A nanobody against a Spo0E-like sporulation regulatory protein

The nanobody covers a largely helical surface on a Spo0E-like sporulation regulatory protein from Nitrobacteraceae. Methionine, alanine and branched nonpolar side chains lie there alongside glutamines and charged residues. All structures and binding effects described here come from computation, and none has been measured.

Target sequence: MDRNLVLLNRNIARLRRDVRLQSCEIEQLIAADLDCTPAAQRLMRAQADLVLFIERRERLIAPAAHER

Starting nanobody: EVQLVESGGGLVQPGGSLTLSCAASGFTFRNATFAWYRQAPGKKRELVAGVIHLGVTLYMDSVKGRFTISRDNAKNSVYLQMNSLRAEDTAVYYCAAFVVDGSGDDQYYWGQGTLVTVSS

Folding the sequences together gives this model.
Amino acid sequence: MDRNLVLLNRNIARLRRDVRLQSCEIEQLIAADLDCTPAAQRLMRAQADLVLFIERRERLIAPAAHER
Amino acid sequence: EVQLVESGGGLVQPGGSLTLSCAASGFTFRNATFAWYRQAPGKKRELVAGVIHLGVTLYMDSVKGRFTISRDNAKNSVYLQMNSLRAEDTAVYYCAAFVVDGSGDDQYYWGQGTLVTVSS
Repeated sequence: MDRNLVLLNRNIARLRRDVRLQSCEIEQLIAADLDCTPAAQRLMRAQADLVLFIERRERLIAPAAHER
Repeated sequence: EVQLVESGGGLVQPGGSLTLSCAASGFTFRNATFAWYRQAPGKKRELVAGVIHLGVTLYMDSVKGRFTISRDNAKNSVYLQMNSLRAEDTAVYYCAAFVVDGSGDDQYYWGQGTLVTVSS
């Protein structure tokens, strides 16, 4: 396994976990009728980072097939 | 089948305005986070604005005060109102949806993109 791909997969896994934790926090805040704005913004920033890492991984494993 | 279809791109003068639309189908719209991304020639795709199902929004600093994201759950549509357009806003704009299924897996969906050109 390419070392760069291993590190990239670890970062993607971390970001997916962060997204799940922030989603759970938002659900708890909504259920308590509390302001979820800071948590929602953190979620969307984490999703933006995850998009970049997934695109980088796709270029490493199948650059000719990527056409977005 | 999940589909996101962008429309509303075109050629506009600096200082002008455009409204982009994204029609969504094939998933539960209420549970999705929607975002607009853009990619200028030779640049990485970047987040422009996002909105969660409860209407909380996020804007990148470069577009705050000029762009407004909104969603219409009844029409399964997302909009980006772009005002005070500048040459640096020239890019292909993509609608994206982030949907979490019941197992916690994130699904990311993209439209085909719509070109916005800001030029004299």

Numbering runs sequentially along each chain and follows no antibody scheme. In the starting model, the binder's CDR2 loop lies over target Ile30 and the stretch from Thr37 to Arg45, while CDR3 and several framework residues cover the region around target Val51. Each variant is compared with its parent, the best design up to that point.

Leu54Ala+Tyr108Thr is predicted to rank above the starting design. In CDR2, the shorter Ala54 still reaches target Ile30. In CDR3, Tyr108 lies against target Leu50 and Ile54, whereas threonine finds no lasting partner. These contacts do not explain the gain, and neither change can be credited alone. Both are carried forward.

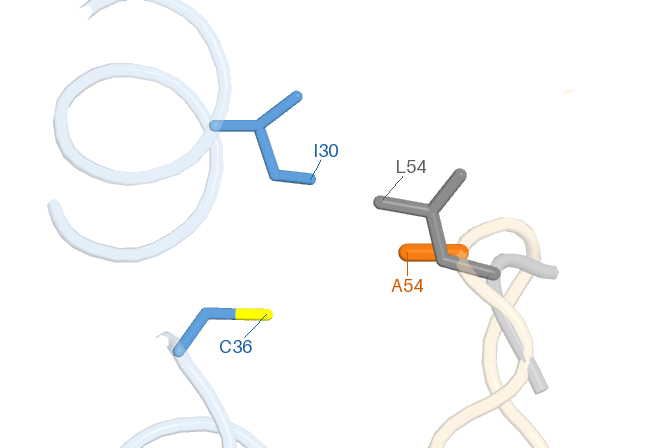
Leu54Ala beside target Ile30 and Cys36, with the old side chain in gray, the new one in orange and target residues in blue. Only one of the repeated predictions is pictured each time, with dashes for its possible hydrogen bonds; the discussion ignores those that don't recur across predictions.

With Gly50Ile+Val51Leu, modelled binding comes out far weaker than for the parent. The original CDR2 residues only graze target Met44, and the variant cannot be placed reliably on the target. Glycine has no side chain, so there may be no room for the added bulk: a light contact need not signal a cavity.

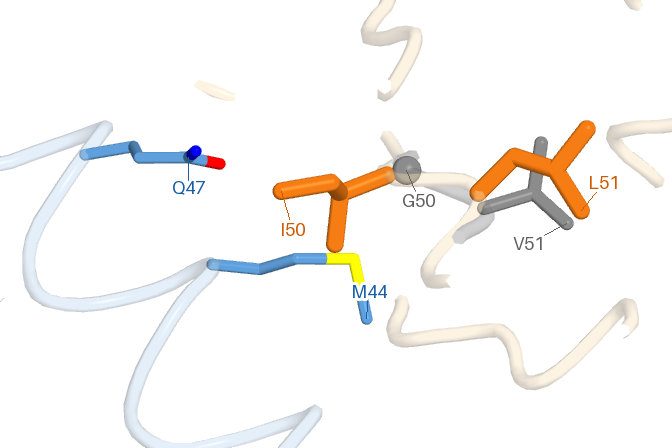
Gly50Ile+Val51Leu laid onto the parent's pose, near target Met44 and Gln47.

For Ala54Lys+Phe98Asn, the prediction is sharply reduced binding. In the parent, Ala54 meets target Ile30, and Phe98 of CDR3 rests on target Gln47 and Val51. The variant has no dependable binding position to inspect. A charged lysine beside nonpolar isoleucine is a plausible cost, although the aromatic ring disappears at the same time.

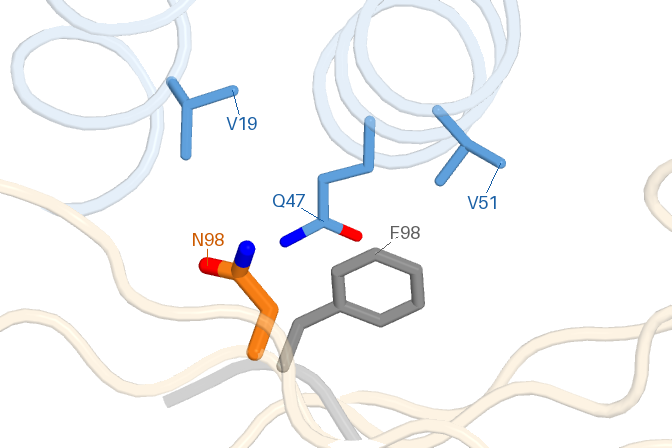
Phe98Asn with target Val19, Gln47 and Val51.

For the binder carrying Phe98Asn+Asp106Leu, computed association is disfavored relative to the parent. Asn98 only brushes target Gln47 and Val51, which the ring covered. Further along CDR3, position 106 trades target Val19 for Leu50, and framework Tyr37 loses its contact with target Val51. The new nonpolar contact apparently fails to make up for what is lost, and the parent stays.

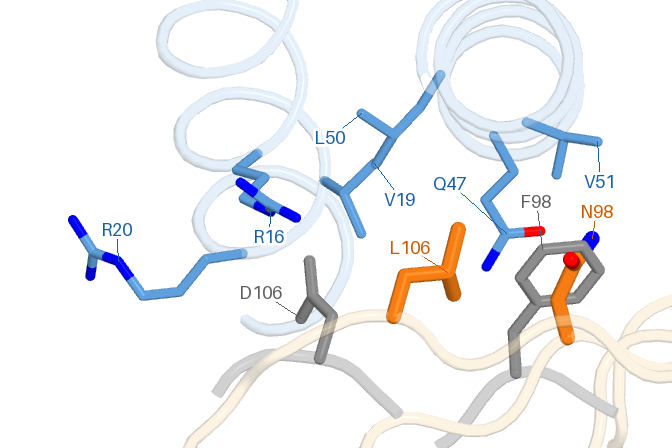
Phe98Asn+Asp106Leu among target Val19, Gln47, Leu50 and Val51.

The calculation places Phe34Met+Phe98Asn above the parent. Asn98 sits against target Gln47 and gives up the ring's contact with target Val51. Position 34, in CDR1, has no persistent target contact as either residue, so any effect is probably indirect, perhaps through loop support. Phe98Asn has now had different outcomes with different companions, which shows the risk of judging a change from one pairing. This variant becomes the parent.

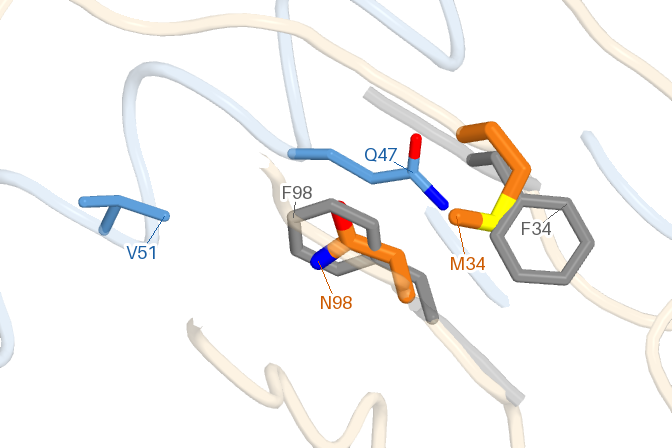
Phe34Met+Phe98Asn, shown with target Gln47 and Val51.

With Val56Ser+Asp106Ala, predicted binding is much weaker. In CDR2, Val56 fits against target Thr37 and Ala40; serine keeps Thr37 and hydrogen bonds to it, but loses Ala40. In this parent, Asp106 touches target Val19 and hydrogen bonds to target Gln47, and alanine retains only the backbone hydrogen bond to target Arg16. The new hydrogen bond seems a poor exchange for these losses.

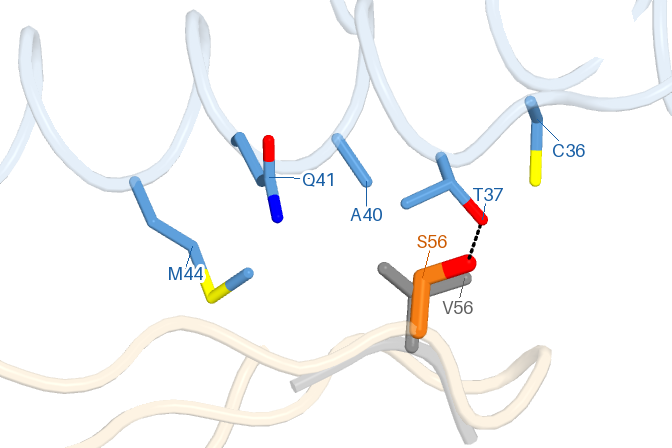
Val56Ser near target Thr37, Ala40 and Gln41.

Next is Ala54Val+Val100Pro, which is predicted to enhance binding. Ala54 by now only skims target Ile30, and valine restores a close fit. In CDR3, Pro100 gives up faint contacts with target Val19 and Ser23. Elsewhere, binder His53 gains a hydrogen bond to target Glu27, while binder Thr33 leaves target Gln47 and binder Asp106 leaves target Arg16 and Val19. Better nonpolar packing, a loop stiffened by proline, or both could explain the gain. Both changes are kept.

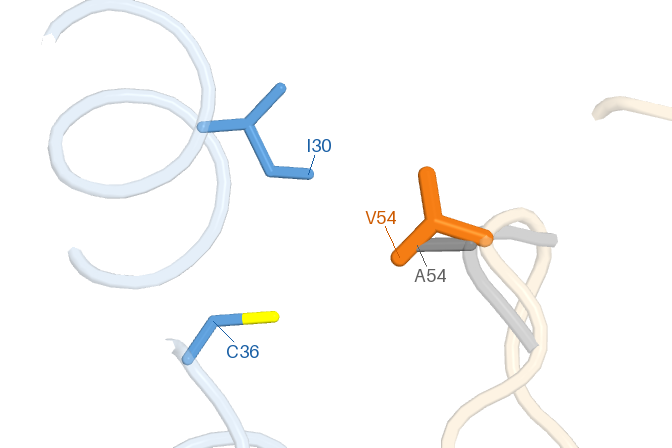
Ala54Val next to target Ile30 and Cys36.

For Thr33Lys+Val51Thr, modelled association is strongly disfavored. Thr33 in CDR1 leans on target Met44, but the longer lysine goes to target Leu43 instead. Binder position 51 loses its slight touch on Met44, and the bond from binder His53 to target Glu27 disappears. Drawing away from the methionine while bringing a charge to this nonpolar patch probably contributes.

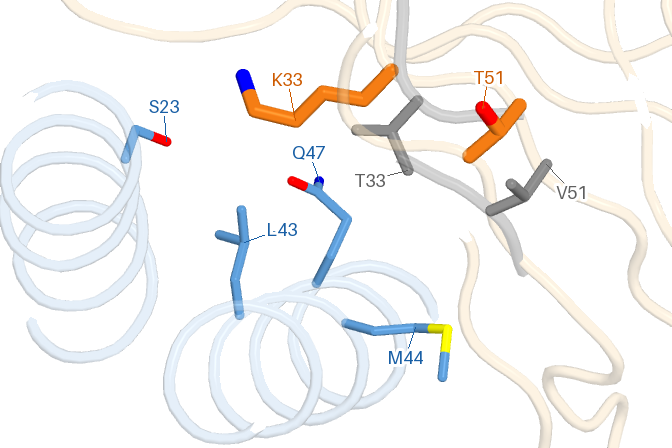
Thr33Lys+Val51Thr around target Leu43, Met44 and Gln47.

Ile52Leu+Val56Ser falls far below the parent in the predicted ranking. Ile52 of CDR2 normally nestles against target Ala40 and Met44, with Val56 adjoining it on target Thr37 and Ala40. No trustworthy complex emerges for the variant. Leucine shifts a branch point and serine removes nonpolar surface, either of which might spoil the fit around the small alanine.

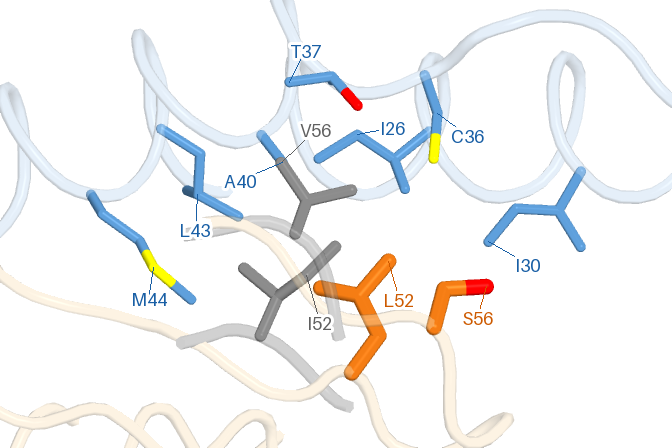
Ile52Leu+Val56Ser with target Thr37, Ala40 and Met44.

With His53Arg+Leu58Tyr, computed binding comes out weaker than for the parent. Arg53 replaces the hydrogen bond to target Glu27 with a salt bridge. Tyr58, also in CDR2, covers target Gln41, Met44 and Arg45 as leucine does, and framework Leu47 gains contact with target Met44. The contacts look favorable and leave the decline unexplained.

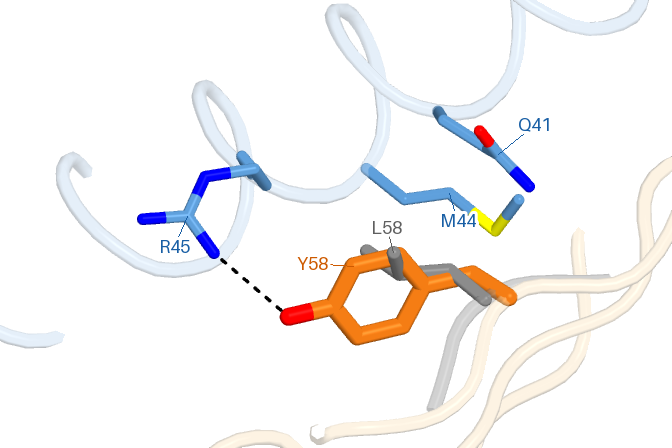
Leu58Tyr against target Gln41, Met44 and Arg45.

For Ile52Lys+His53Tyr, the prediction is a large loss of binding. The parent uses these positions to cover target Ala40 and Met44 and to hydrogen bond with target Glu27, while the variant's placement is too uncertain to assign contacts. Burying lysine's charge on a nonpolar patch would be costly, and tyrosine may not reproduce histidine's bonding geometry.

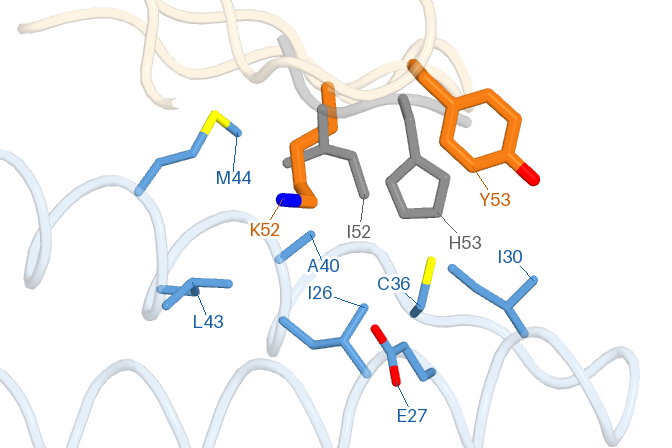
Ile52Lys+His53Tyr near target Glu27, Ala40 and Met44.

For the binder carrying Val54Gly+Val56Ser, association is expected to be much less favorable. The two valines supply CDR2's nonpolar contact with target Ile30, Thr37 and Ala40, and without them the model settles on no convincing arrangement. Lost packing is a likely reason, and glycine may also loosen the loop.

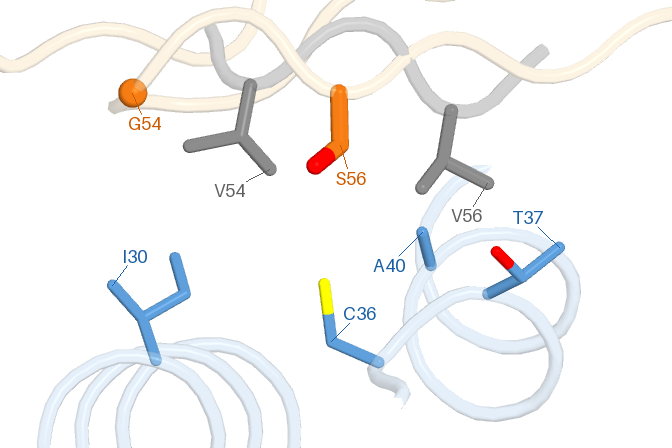
Val54Gly+Val56Ser beside target Ile30, Thr37 and Ala40.

The calculation puts Val51Phe+Gly104Ala far below the parent. Binder Val51 lies just within reach of target Met44, as Gly104 in CDR3 does of target Arg20. The variant yields no reliable interface. As with Gly50Ile+Val51Leu, valine is enlarged and a glycine replaced together, so crowding and restricted backbone freedom are both possible causes.

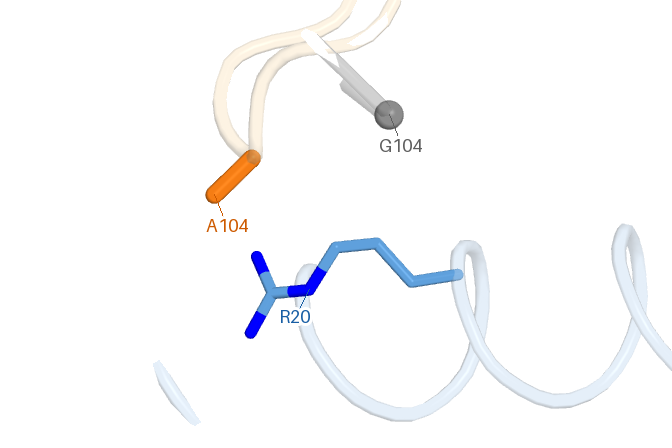
Gly104Ala laid onto the parent's pose, next to target Arg20.

With Ile52Leu+Val56Gln, modelled binding is far weaker. The parent's fit over target Thr37, Ala40 and Met44 gives way to an ill-defined complex. Glutamine is longer than serine but also polar, and may be similarly ill suited here. Because Ile52Leu has appeared only with a change at position 56, its own cost is unknown.

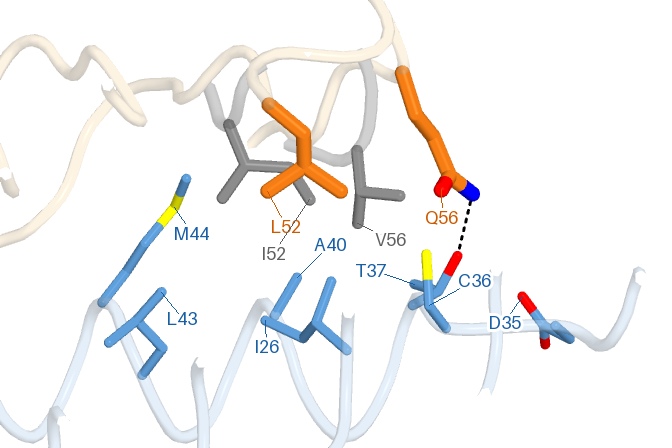
Ile52Leu+Val56Gln among target Cys36, Thr37, Ala40 and Met44.

Ile52Gln+Leu58Ile is predicted to reduce binding greatly. Gln52 still meets target Met44 but no longer Ala40, whereas Ile58 keeps leucine's partners, target Gln41, Met44 and Arg45. The visible loss suggests that a polar amide suits position 52 poorly, though altered branching at position 58 may also matter.

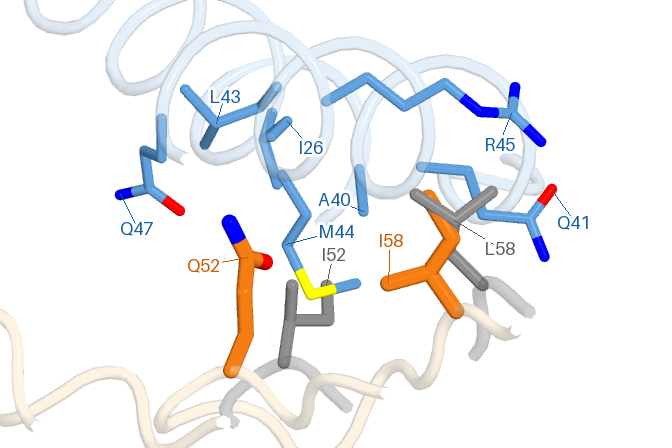
Ile52Gln+Leu58Ile with target Ala40, Gln41, Met44 and Arg45.

For Val56Leu+Asp105Trp, computed association is heavily disfavored. Leu56 retains target Thr37 and Ala40 and extends to Cys36, but target Gln41 loses its backbone hydrogen bond with binder Thr57 and its contact with binder Leu58. In CDR3, Trp105 lies on target Arg16 in place of aspartate's salt bridge to target Arg20, although binder Gly104 gains a backbone hydrogen bond to Arg20. The larger leucine may displace its neighbors, and losing the charge pair could add to the cost.

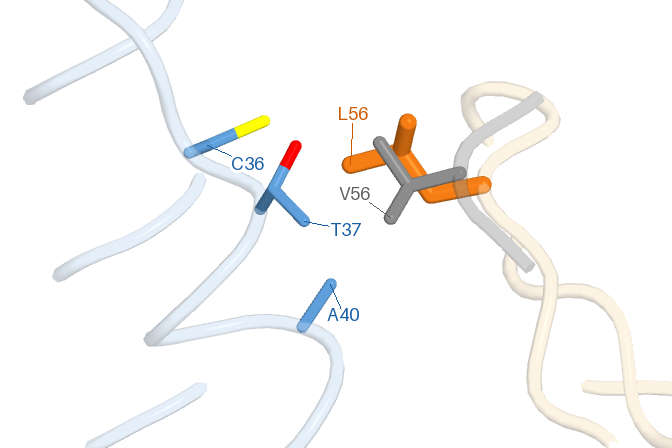
Val56Leu near target Cys36, Thr37 and Ala40.

Ile52Tyr+Asn98Leu ranks below the parent in the prediction. Tyr52 adds target Ile26 and Leu43 to Ala40 and Met44, Leu98 adds target Val51 to Gln47, and binder Val56 reaches target Gln41. However, the salt bridge between framework Arg45 and target Glu55 is lost. The extra bulk may shift the whole nanobody, so that local gains are paid for elsewhere.

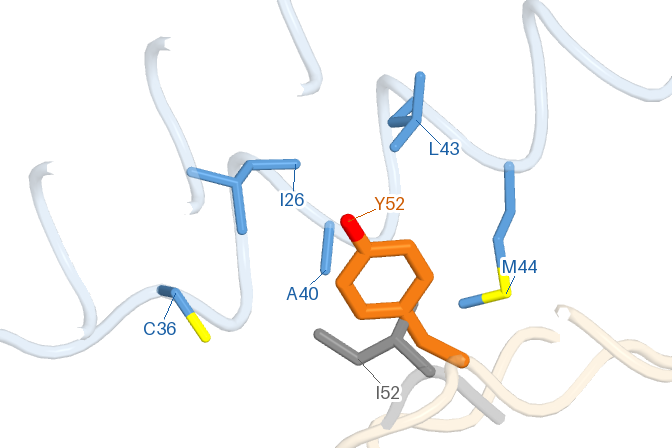
Ile52Tyr among target Ile26, Ala40, Leu43 and Met44.

With Val54Leu+Asn98Phe, predicted binding comes out much weaker than for the parent. Both changes restore starting residues. Leu54 meets target Ile30 as valine does, and Phe98 covers target Val51 as well as Gln47. The contacts do not account for so large a drop, though the bigger side chains may fit these loops less comfortably.

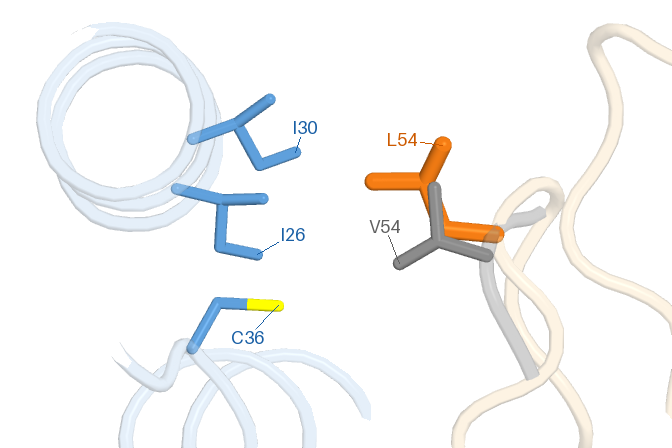
Val54Leu beside target Ile26, Ile30 and Cys36.

The best design overall is the parent produced by Ala54Val+Val100Pro. It differs from the start by Phe34Met+Leu54Val+Phe98Asn+Val100Pro+Tyr108Thr, is predicted to bind far better, and has a confidently modelled interface.

Final nanobody: EVQLVESGGGLVQPGGSLTLSCAASGFTFRNATMAWYRQAPGKKRELVAGVIHVGVTLYMDSVKGRFTISRDNAKNSVYLQMNSLRAEDTAVYYCAANVPDGSGDDQTYWGQGTLVTVSS

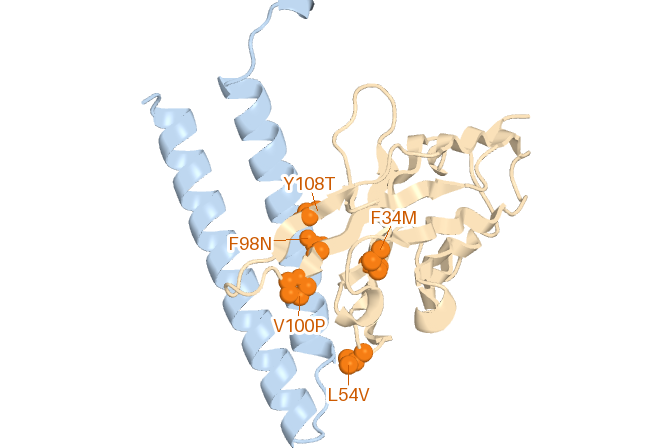
The whole final complex, with the target in pale blue, the binder in pale orange and side chains that differ from the start as orange spheres.

On this target, the predictions favor a CDR2 with closely fitted aliphatic side chains: Ile52 on target Ala40 and Met44, Val54 on target Ile30, Val56 on target Thr37 and Ala40, and Leu58 along target Gln41, Met44 and Arg45. The binder's small Thr33 adjoins the same methionine, and framework Tyr37, Leu47 and Trp110 cover the nonpolar patch at target Ala48 and Val51.

Around that core, the favored design pairs polar groups. Binder His53 meets target Glu27, binder Thr57 makes a backbone hydrogen bond with target Gln41, and binder Asn98 and Asp106 meet target Gln47. Salt bridges join binder Asp105 to target Arg20 and binder Arg45 to target Glu55, while binder Lys44 remains near the like charge of target Arg56. Binder Met34, Pro100 and Thr108 belong to favored pairs of changes but make no steady contact.

Since every change comes paired with another, the cautions are inferences. The predictions disfavor variants that put polar or charged residues at binder positions 52 and 56, enlarge positions 50 and 51, or remove the aspartates at 105 and 106. They favor preserving the close fit of CDR2 and the surrounding polar pairs over adding bulk to touch more of the target.